Mutating a minibinder against a Bacteroidota esterase family protein

The target, an esterase family protein from Bacteroidota: MKTSAAETTIAGFSLGALSALDIAWGNPSVFGKAGVFSGSLWWRSQEWTAHDPDGGRIMHDIIRNSTHQKGMKFWFEVGTEDEKDDRNNNGVIDAIDDTVDLIDELTKIGYRPHEDIAYLEVPGGEHNPHTWGKVMPDFLKWALMQEADFHKAAF

The starting minibinder, 87 residues long: MSRFTPFRDDDGNLYVVYRDEDGKNALLFLPDDDDDDFDEDDDDFGFVIVFGDIDPEELEEIVDILEKAVERQRRFLRLFRRFRRRR

Structure prediction before any mutation:
């Protein structure tokens, strides 16, 4: 019956990454770690507008309106050559903006950068399995870390 | 012996369970995608992997969670499909 959620990881890629994050967030007693590769974090509940180009991003809204779920860890990966859209015209692609913004929402509710959240921006990385495969060994090492090792990474 | 065991649930979702010689499991989940409709961009659930030290009872709980998540995500995507265009 009992499993340590800290030893159970769910992960996905693109739309599957959004699914993995949502499932983990909704089931913290089962999944203590979530792996998000090139996540489709741009899904929104409202129409895009120039006035509010990032408004209504569904997963960002969910996290923002939630409370800290003790013990959860998150891995995020995005390539610098991931899909080239730039909704807010700040010179940073949406894939990076959406990921960094989600990390910001997580930190606002108590998750600690570098300790609870791993972020990897892959130079030259694209929206494809080739890029994801290159970083998979590092992800697996991260996912298999023991609880004590995570506080070391914050140094 | 390490093994891969595929099975489907009542909704047609595909699970591929890997079991190593120590009895540990990993799960690849490929939801049944009614994606013969290519009118829209990626509107399916996608696939996920689950791994860790998972015993058979935990695997059953995870399968139940994944099945319910597919239904929830499909409803969600249908409601917000028109807002997913961003390019």
């Amino acid at each position: 019956m009992k499993t340590s959620a800290a030893e159970t990881t769910i992960a996905g890629f693109s739309l599957g990454a959004l699914s993995a994050l949502d499932i983990a967030w909704g089931n913290p007693s089962v999944f203590g770690k979530a792996g998000v590769f090139s996540g489709s974090l741009w899904w929104r509940s409202q129409e895009w507008t120039a006035h509010d180009p990032d408004g209504g991003r569904i997963m960002h809204d969910i996290i923002r309106n939630s409370t800290h779920q003790k013990g959860m860890k998150f891995w995020f990966e995005v390539g610098t050559e991931d899909e080239k859209d730039d909704r807010n015209n700040n010179g940073v692609i949406d894939a990076i903006d959406d990921t960094v913004d989600l990390i910001d929402e997580l930190t606002k509710i108590g998750y600690r950068p570098h300790e609870d959240i791993a972020y990897l921006e892959v130079p030259g990385g694209e929206h494809n399995p080739h890029t994801w495969g290159k970083v998979m060994p590092d992800f697996l090492k991260w996912a298999l870390m023991q609880e004590a090792d995570f506080h070391k990474a914050a140094f | 012996m390490s093994r891969f065991t595929p099975f489907r649930d009542d909704d047609g979702n595909l699970y591929v369970v890997y079991r190593d010689e120590d009895g540990k499991n990993a799960l690849l989940f490929l939801p049944d995608d009614d994606d013969d409709d290519f009118d829209e961009d990626d509107d399916d659930f996608g696939f996920v992997i689950v791994f860790g030290d998972i015993d058979p009872e935990e695997l059953e709980e995870i399968v139940d969670i994944l099945e319910k998540a597919v239904e929830r995500q499909r409803r969600f995507l249908r409601l917000f499909r028109r807002f997913r265009r961003r390019r």

At one end of the site, the binder's fourth strand paired with the target strand bearing Thr9 and Ala11. The binder's helix crossed target Val30, Phe31, Ile23 and Asp22, and its tail reached the target loop running from Trp42 to Trp48. All structures and binding changes here were computed, and none was checked by measurement. Each step mutated the current lead, initially the starting design, and only improvements were carried forward.

Step 1 combined F51M, R81K and R85K, which I'd call neutral for predicted binding. Met51 kept the backbone hydrogen bond to target Thr9 and still lay against Phe139 and Leu140, though it lost Ala143. Both lysines, like the arginines before them, only grazed the target.

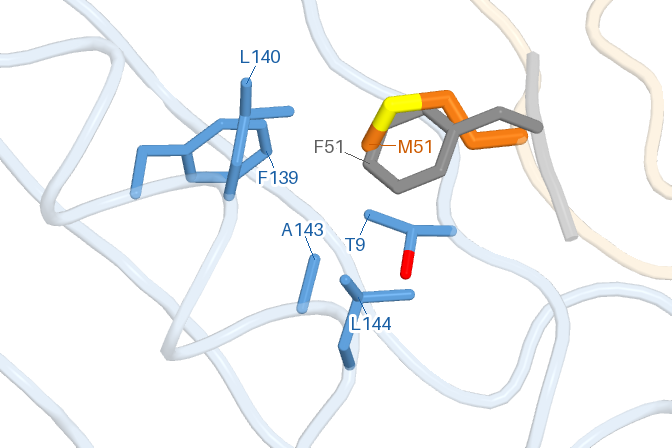
F51M beside target Thr9, Phe139, Leu140 and Ala143, with the old side chain gray, the new one orange and target residues blue. Each close-up shows one of several predicted models, with close polar atoms joined by dashes; the description keeps to bonds found in a majority of the models.

Step 2 made D43T and F80Y, and predicted affinity came out behind the current lead. Binder Phe80 had rested on target Ser45 and Ile58, whereas tyrosine lay against Leu15, Trp42 and Trp43. Binder Phe83 lost its backbone hydrogen bond to target Arg44, and Thr43 gave up a faint contact, so either mutation could have mattered.

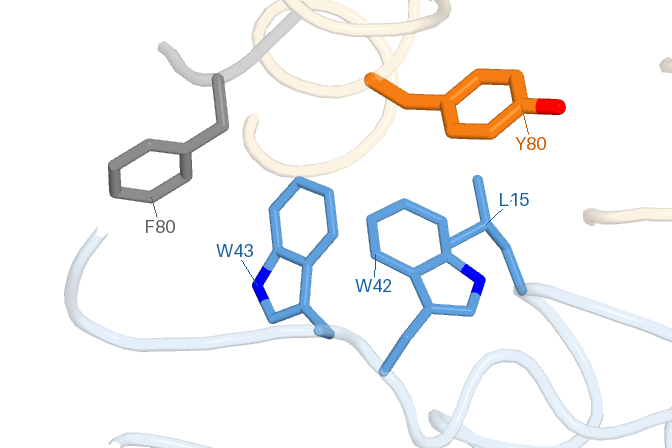
F80Y near target Leu15, Trp42 and Trp43, with the old binder laid onto the new pose.

In step 3, G46A, Q73L and F83L reduced modelled target engagement. Binder positions 46 and 73 stayed in light contact. Leu83 still reached target Gln46 and Glu47 but lost Ser45 and the bond to Arg44, suggesting that a flat ring fitted this loop better.

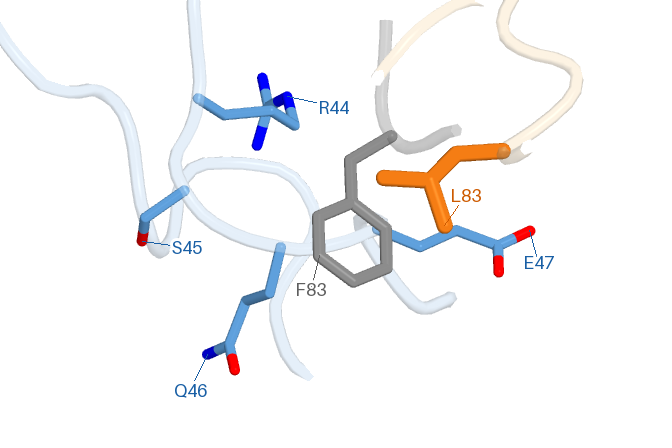
F83L against target Arg44, Ser45, Gln46 and Glu47.

Step 4 paired D55T with F83L, and I'd call it a loser for predicted binding. Binder Asp55 had only brushed the target, while Leu83 now held just target Glu47. Suspicion fell on the repeated F83L, although it was never tried alone.

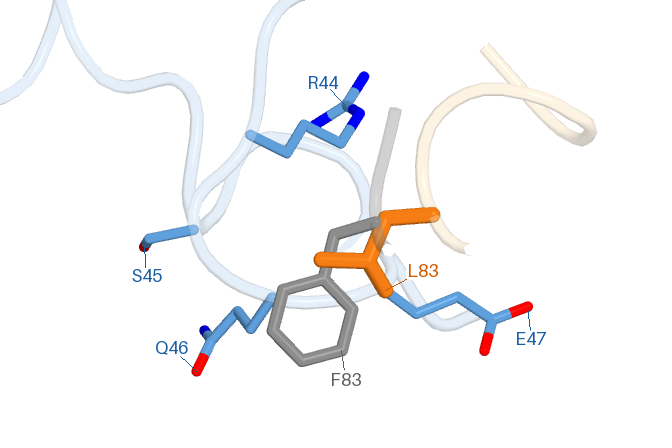
F83L beside the target loop from Arg44 to Glu47.

Step 5 made R84L and R85Q, and computed affinity came out ahead, so this became the current lead. Leu84 lay against target Trp42 and Trp43 as arginine had, Gln85 made no lasting contact, and binder Arg86 gained a backbone hydrogen bond to target Arg44. Perhaps it helped to keep the tryptophans covered while shedding positive charge near that target arginine.

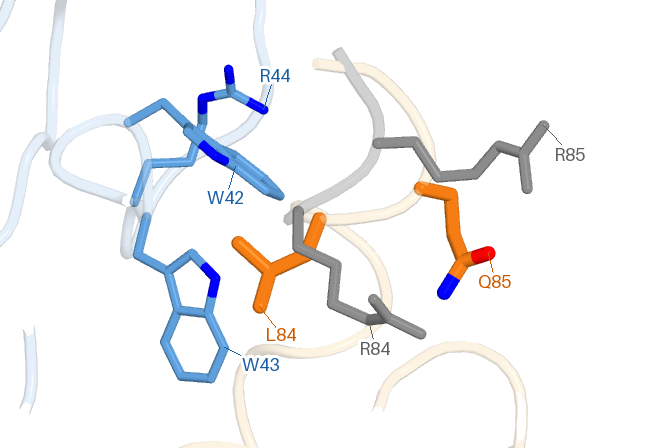
R84L and R85Q with target Trp42, Trp43 and Arg44.

In step 6, G46S, D53P and E58L improved predicted engagement, and all three were kept. Binder Asp53 had sat close to target Glu7, and proline replaced that pairing of like charges with a packing contact, a plausible source of the gain. Ser46 also settled against target Leu15, while Leu58 traded a hydrogen bond to target Ser4 for glancing contacts.

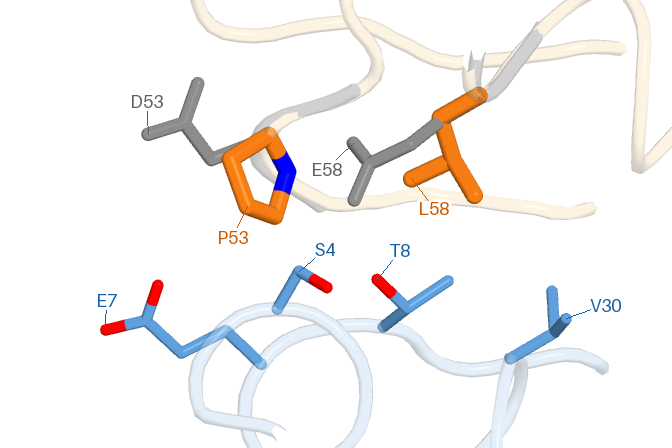
D53P and E58L with target Ser4, Glu7, Thr8 and Val30.

Step 7 brought K24R, L84R and Q85R, which I'd call a predicted loss for binding. Binder Arg24 hardly reached the target, and the other mutations undid step 5. Binder Arg85 now sat near target Arg44 and Arg87, consistent with charge repulsion.

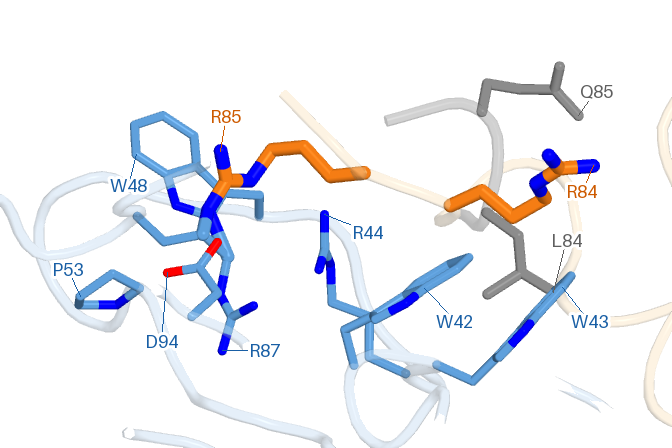
L84R and Q85R among target Trp42, Trp43, Arg44 and Arg87.

Step 8 made F45Q and A69G, and expected affinity fell behind the current lead. Binder Phe45 had leaned on target Pro129 and Trp132, with a backbone hydrogen bond to Gly16, and glutamine kept none of this. Gly69 lacked the methyl group that had met target Ile23, and may also have loosened the helix.

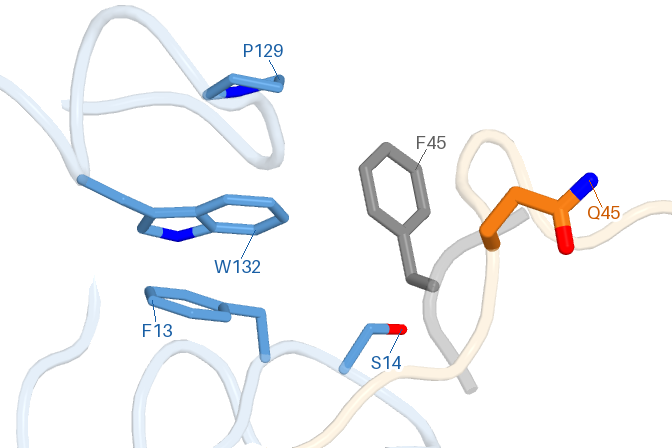
F45Q near target Phe13, Ser14, Pro129 and Trp132.

In step 9, R72N and F76Y weakened modelled engagement. The short, neutral Asn72 lost the salt bridge to target Asp22. Tyr76 retained target Ile58 but let go of Trp43 and Ser45, so both mutations may have cost something.

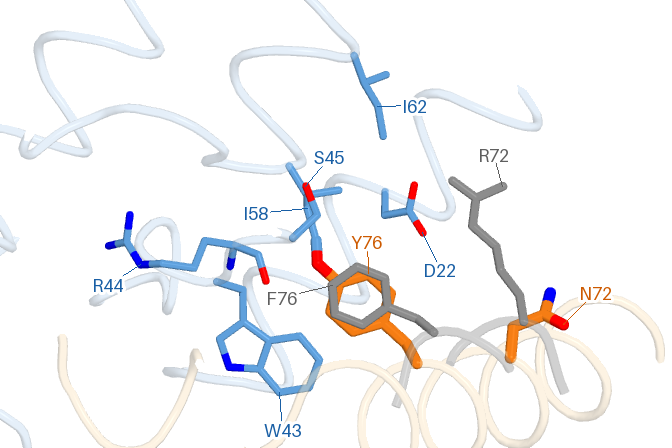
R72N and F76Y with target Asp22, Trp43, Ser45 and Ile58.

Step 10 combined L84K and R86Y, a pair I'd call a loser for computed binding. Tyr86 added hydrogen bonds to target Glu47 and Trp48. However, Lys84 lost target Trp43, and binder Phe83 lost its bond to target Arg44, which may have outweighed those additions.

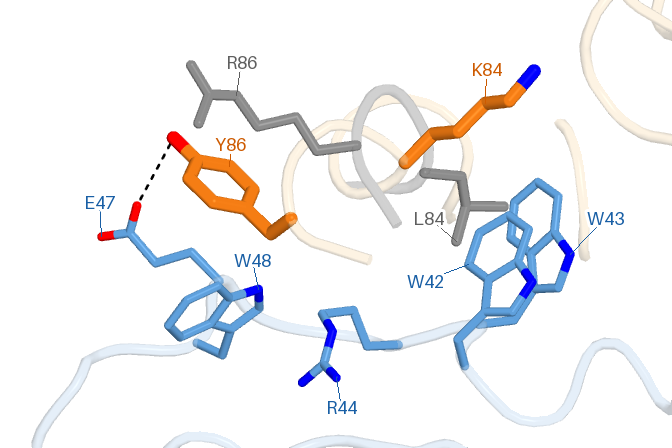
L84K and R86Y with target Trp42, Trp43, Arg44, Glu47 and Trp48.

Step 11 made E61D and L84F, and predicted affinity came out about even, leaving the current lead in place. The shorter Asp61 no longer reached target Val30. Phe84 covered target Trp42 and Trp43 as leucine had, so either hydrophobic side chain seemed acceptable.

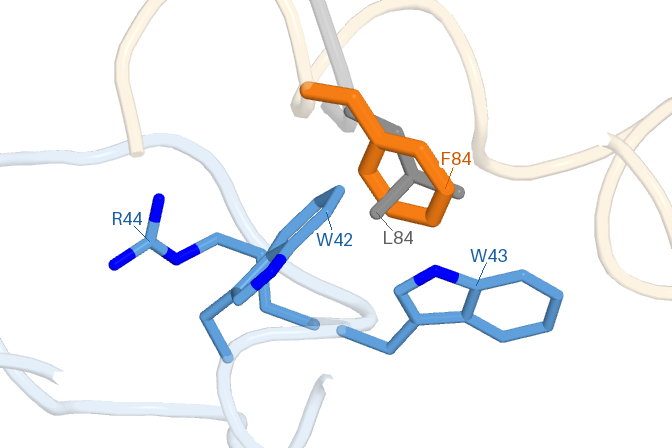
L84F against target Trp42, Trp43 and Arg44.

In step 12, I49R, R72I and R87Y sharply reduced predicted engagement, and the pose shifted. Arg49 preserved the backbone pairing with target Ala11, but neighboring binder Phe47 and Phe51 lost packing. Ile72 and Tyr87 forfeited the salt bridges to target Asp22 and Glu83, respectively. Disturbing strand, helix and tail together probably accounted for the size of the drop.

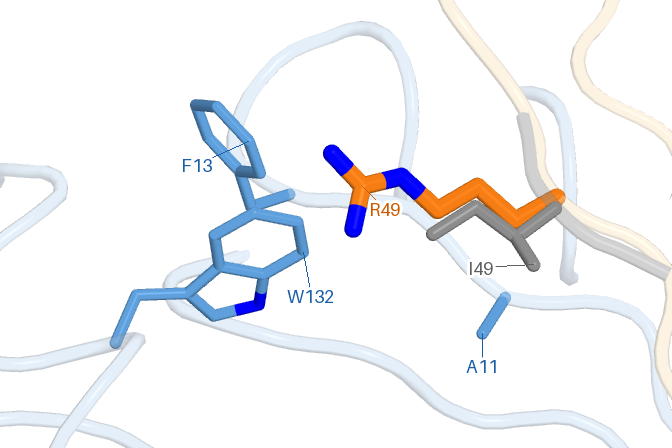
I49R with target Ala11, Phe13 and Trp132.

Step 13 paired P53L with L84F, and I'd call it a setback for predicted binding. Leu53 only skimmed target Glu7, Phe84 still met both tryptophans, and binder Phe83 lost its bond to target Arg44. Since L84F had seemed tolerable in step 11, removing the rigid proline was the likelier cause.

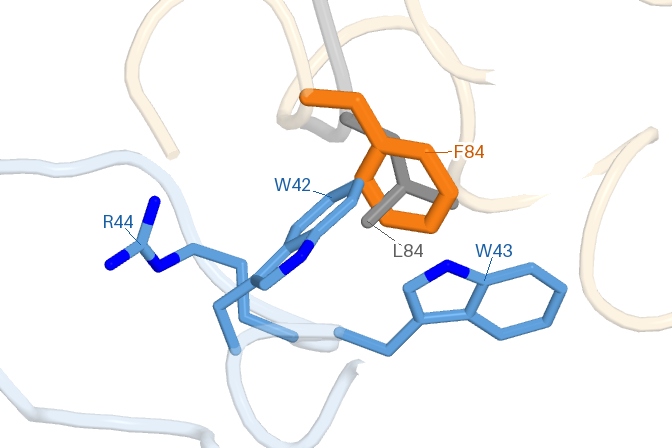
L84F beside target Trp42, Trp43 and Arg44.

Step 14 made F83S and L84F, and computed affinity trailed the current lead. The small, polar Ser83 lost hold of the target loop from Arg44 to Glu47, and Phe84 met target Arg44 instead of the tryptophans. The ring at binder position 83 may therefore have helped position its neighbor.

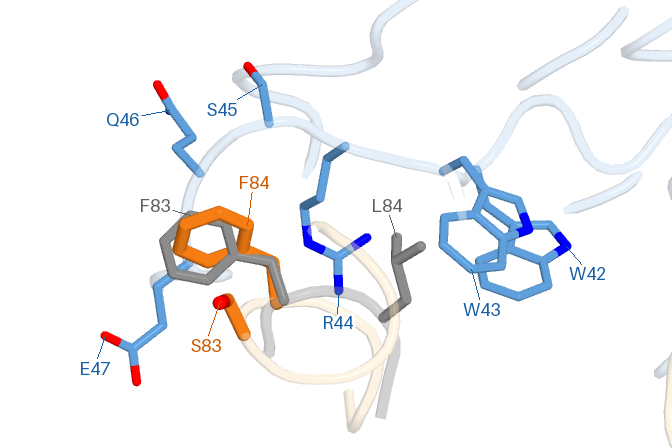
F83S and L84F along the target loop from Trp42 to Glu47.

In step 15, F38G and F76W left modelled engagement comparable, and neither was kept. Binder Phe38 had made only a marginal contact. The larger Trp76 held target Trp43 and Ile58 and exchanged Ser45 for Asp22 and Ile62, without evident benefit.

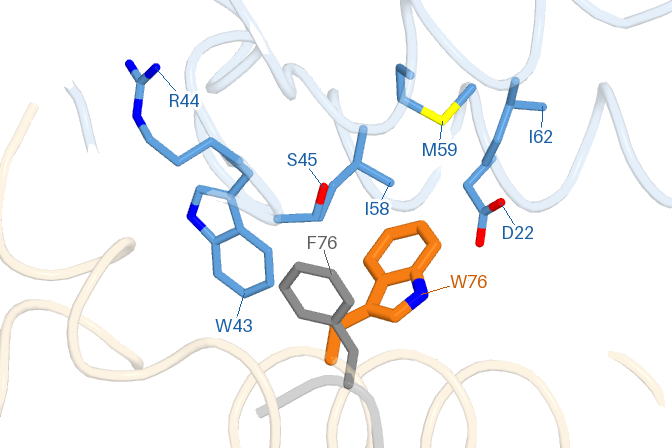
F76W among target Asp22, Trp43, Ser45, Ile58 and Ile62.

Step 16 brought L58S, I65Y and L84Y, which I'd call a heavy loser for predicted binding. Tyr65 hydrogen bonded to target Asn27 and reached Ile23, but left Val30 and Phe31. Tyr84 came off the target tryptophans, while Ser58 met target Met1. The new contacts apparently could not replace the hydrophobic packing lost at both patches.

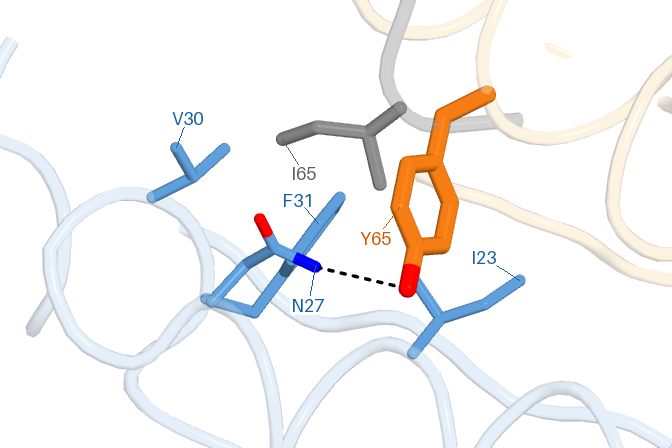
I65Y with target Ile23, Asn27, Val30 and Phe31.

Step 17 made S46A and F47P, and predicted affinity came out ahead, so both joined the current lead. Ala46 stayed against target Leu15, Pro47 gave up target Phe13, and binder Ile49 gained packing with target Ala11. The contacts did not clearly explain the gain, though proline might have stiffened the loop entering the strand.

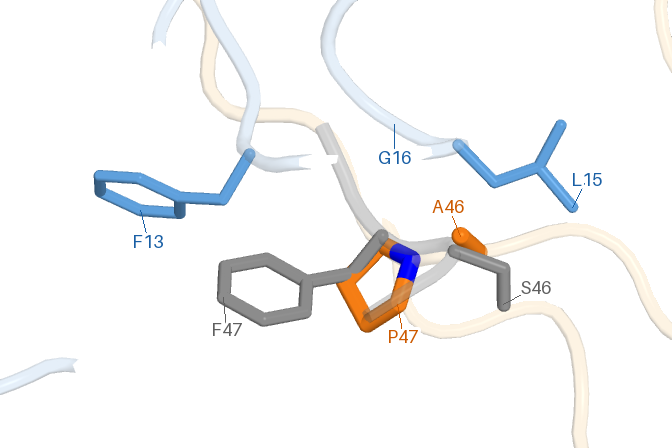
S46A and F47P near target Phe13, Leu15 and Gly16.

In step 18, I49L and F83T lowered computed engagement. Leu49 kept its backbone bond to target Ala11 but lost the packing there. Thr83 stayed on the target loop, yet both it and binder Arg86 lost their bonds to target Arg44. Either mutation could have been responsible.

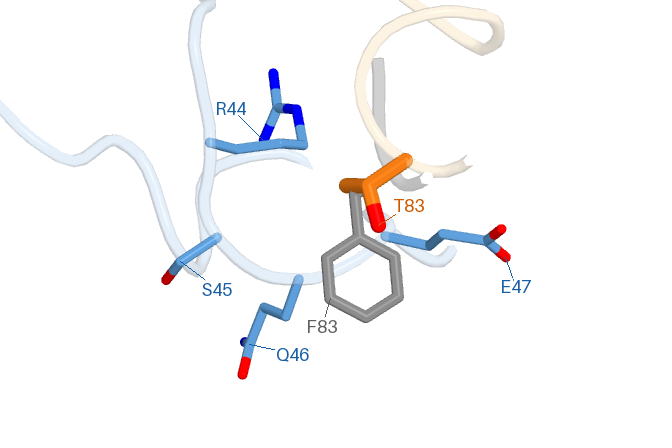
F83T against target Arg44, Ser45, Gln46 and Glu47.

The best design overall came from step 17 and was predicted to bind far better than the start. It carried R84L, R85Q, D53P, E58L, F47P and, by way of serine, G46A.

Its sequence: MSRFTPFRDDDGNLYVVYRDEDGKNALLFLPDDDDDDFDEDDDDFAPVIVFGPIDPELLEEIVDILEKAVERQRRFLRLFRRFLQRR

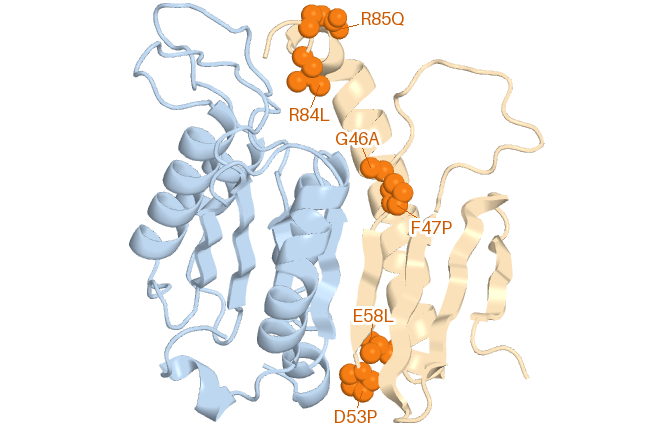
The whole final complex, with the target pale blue, the binder pale orange and side chains that differ from the start as orange spheres.

For this target, the predictions favored a hydrophobic binder strand from Val48 to Phe51, paired with target Thr9 and Ala11 and flanked by prolines at 47 and 53. On the helix they favored aliphatic Ile62 and Ile65 over target Val30 and Phe31, a positive Arg72 opposite target Asp22, and aromatic rings at 76, 80 and 83, with phenylalanine serving at each. In the tail they favored a nonpolar residue at 84 against target Trp42 and Trp43, a neutral one at 85, and arginine at 87 facing target Glu83 and Asp85.

Because mutations always came in groups, the cautions were inferences too. In the binder, the predictions disfavored an acid at 53, positive charge at 84 and 85, smaller side chains at 83, loss of the salt-bridging arginines, and tyrosine in place of the nonpolar residues at 65, 76, 80 and 84.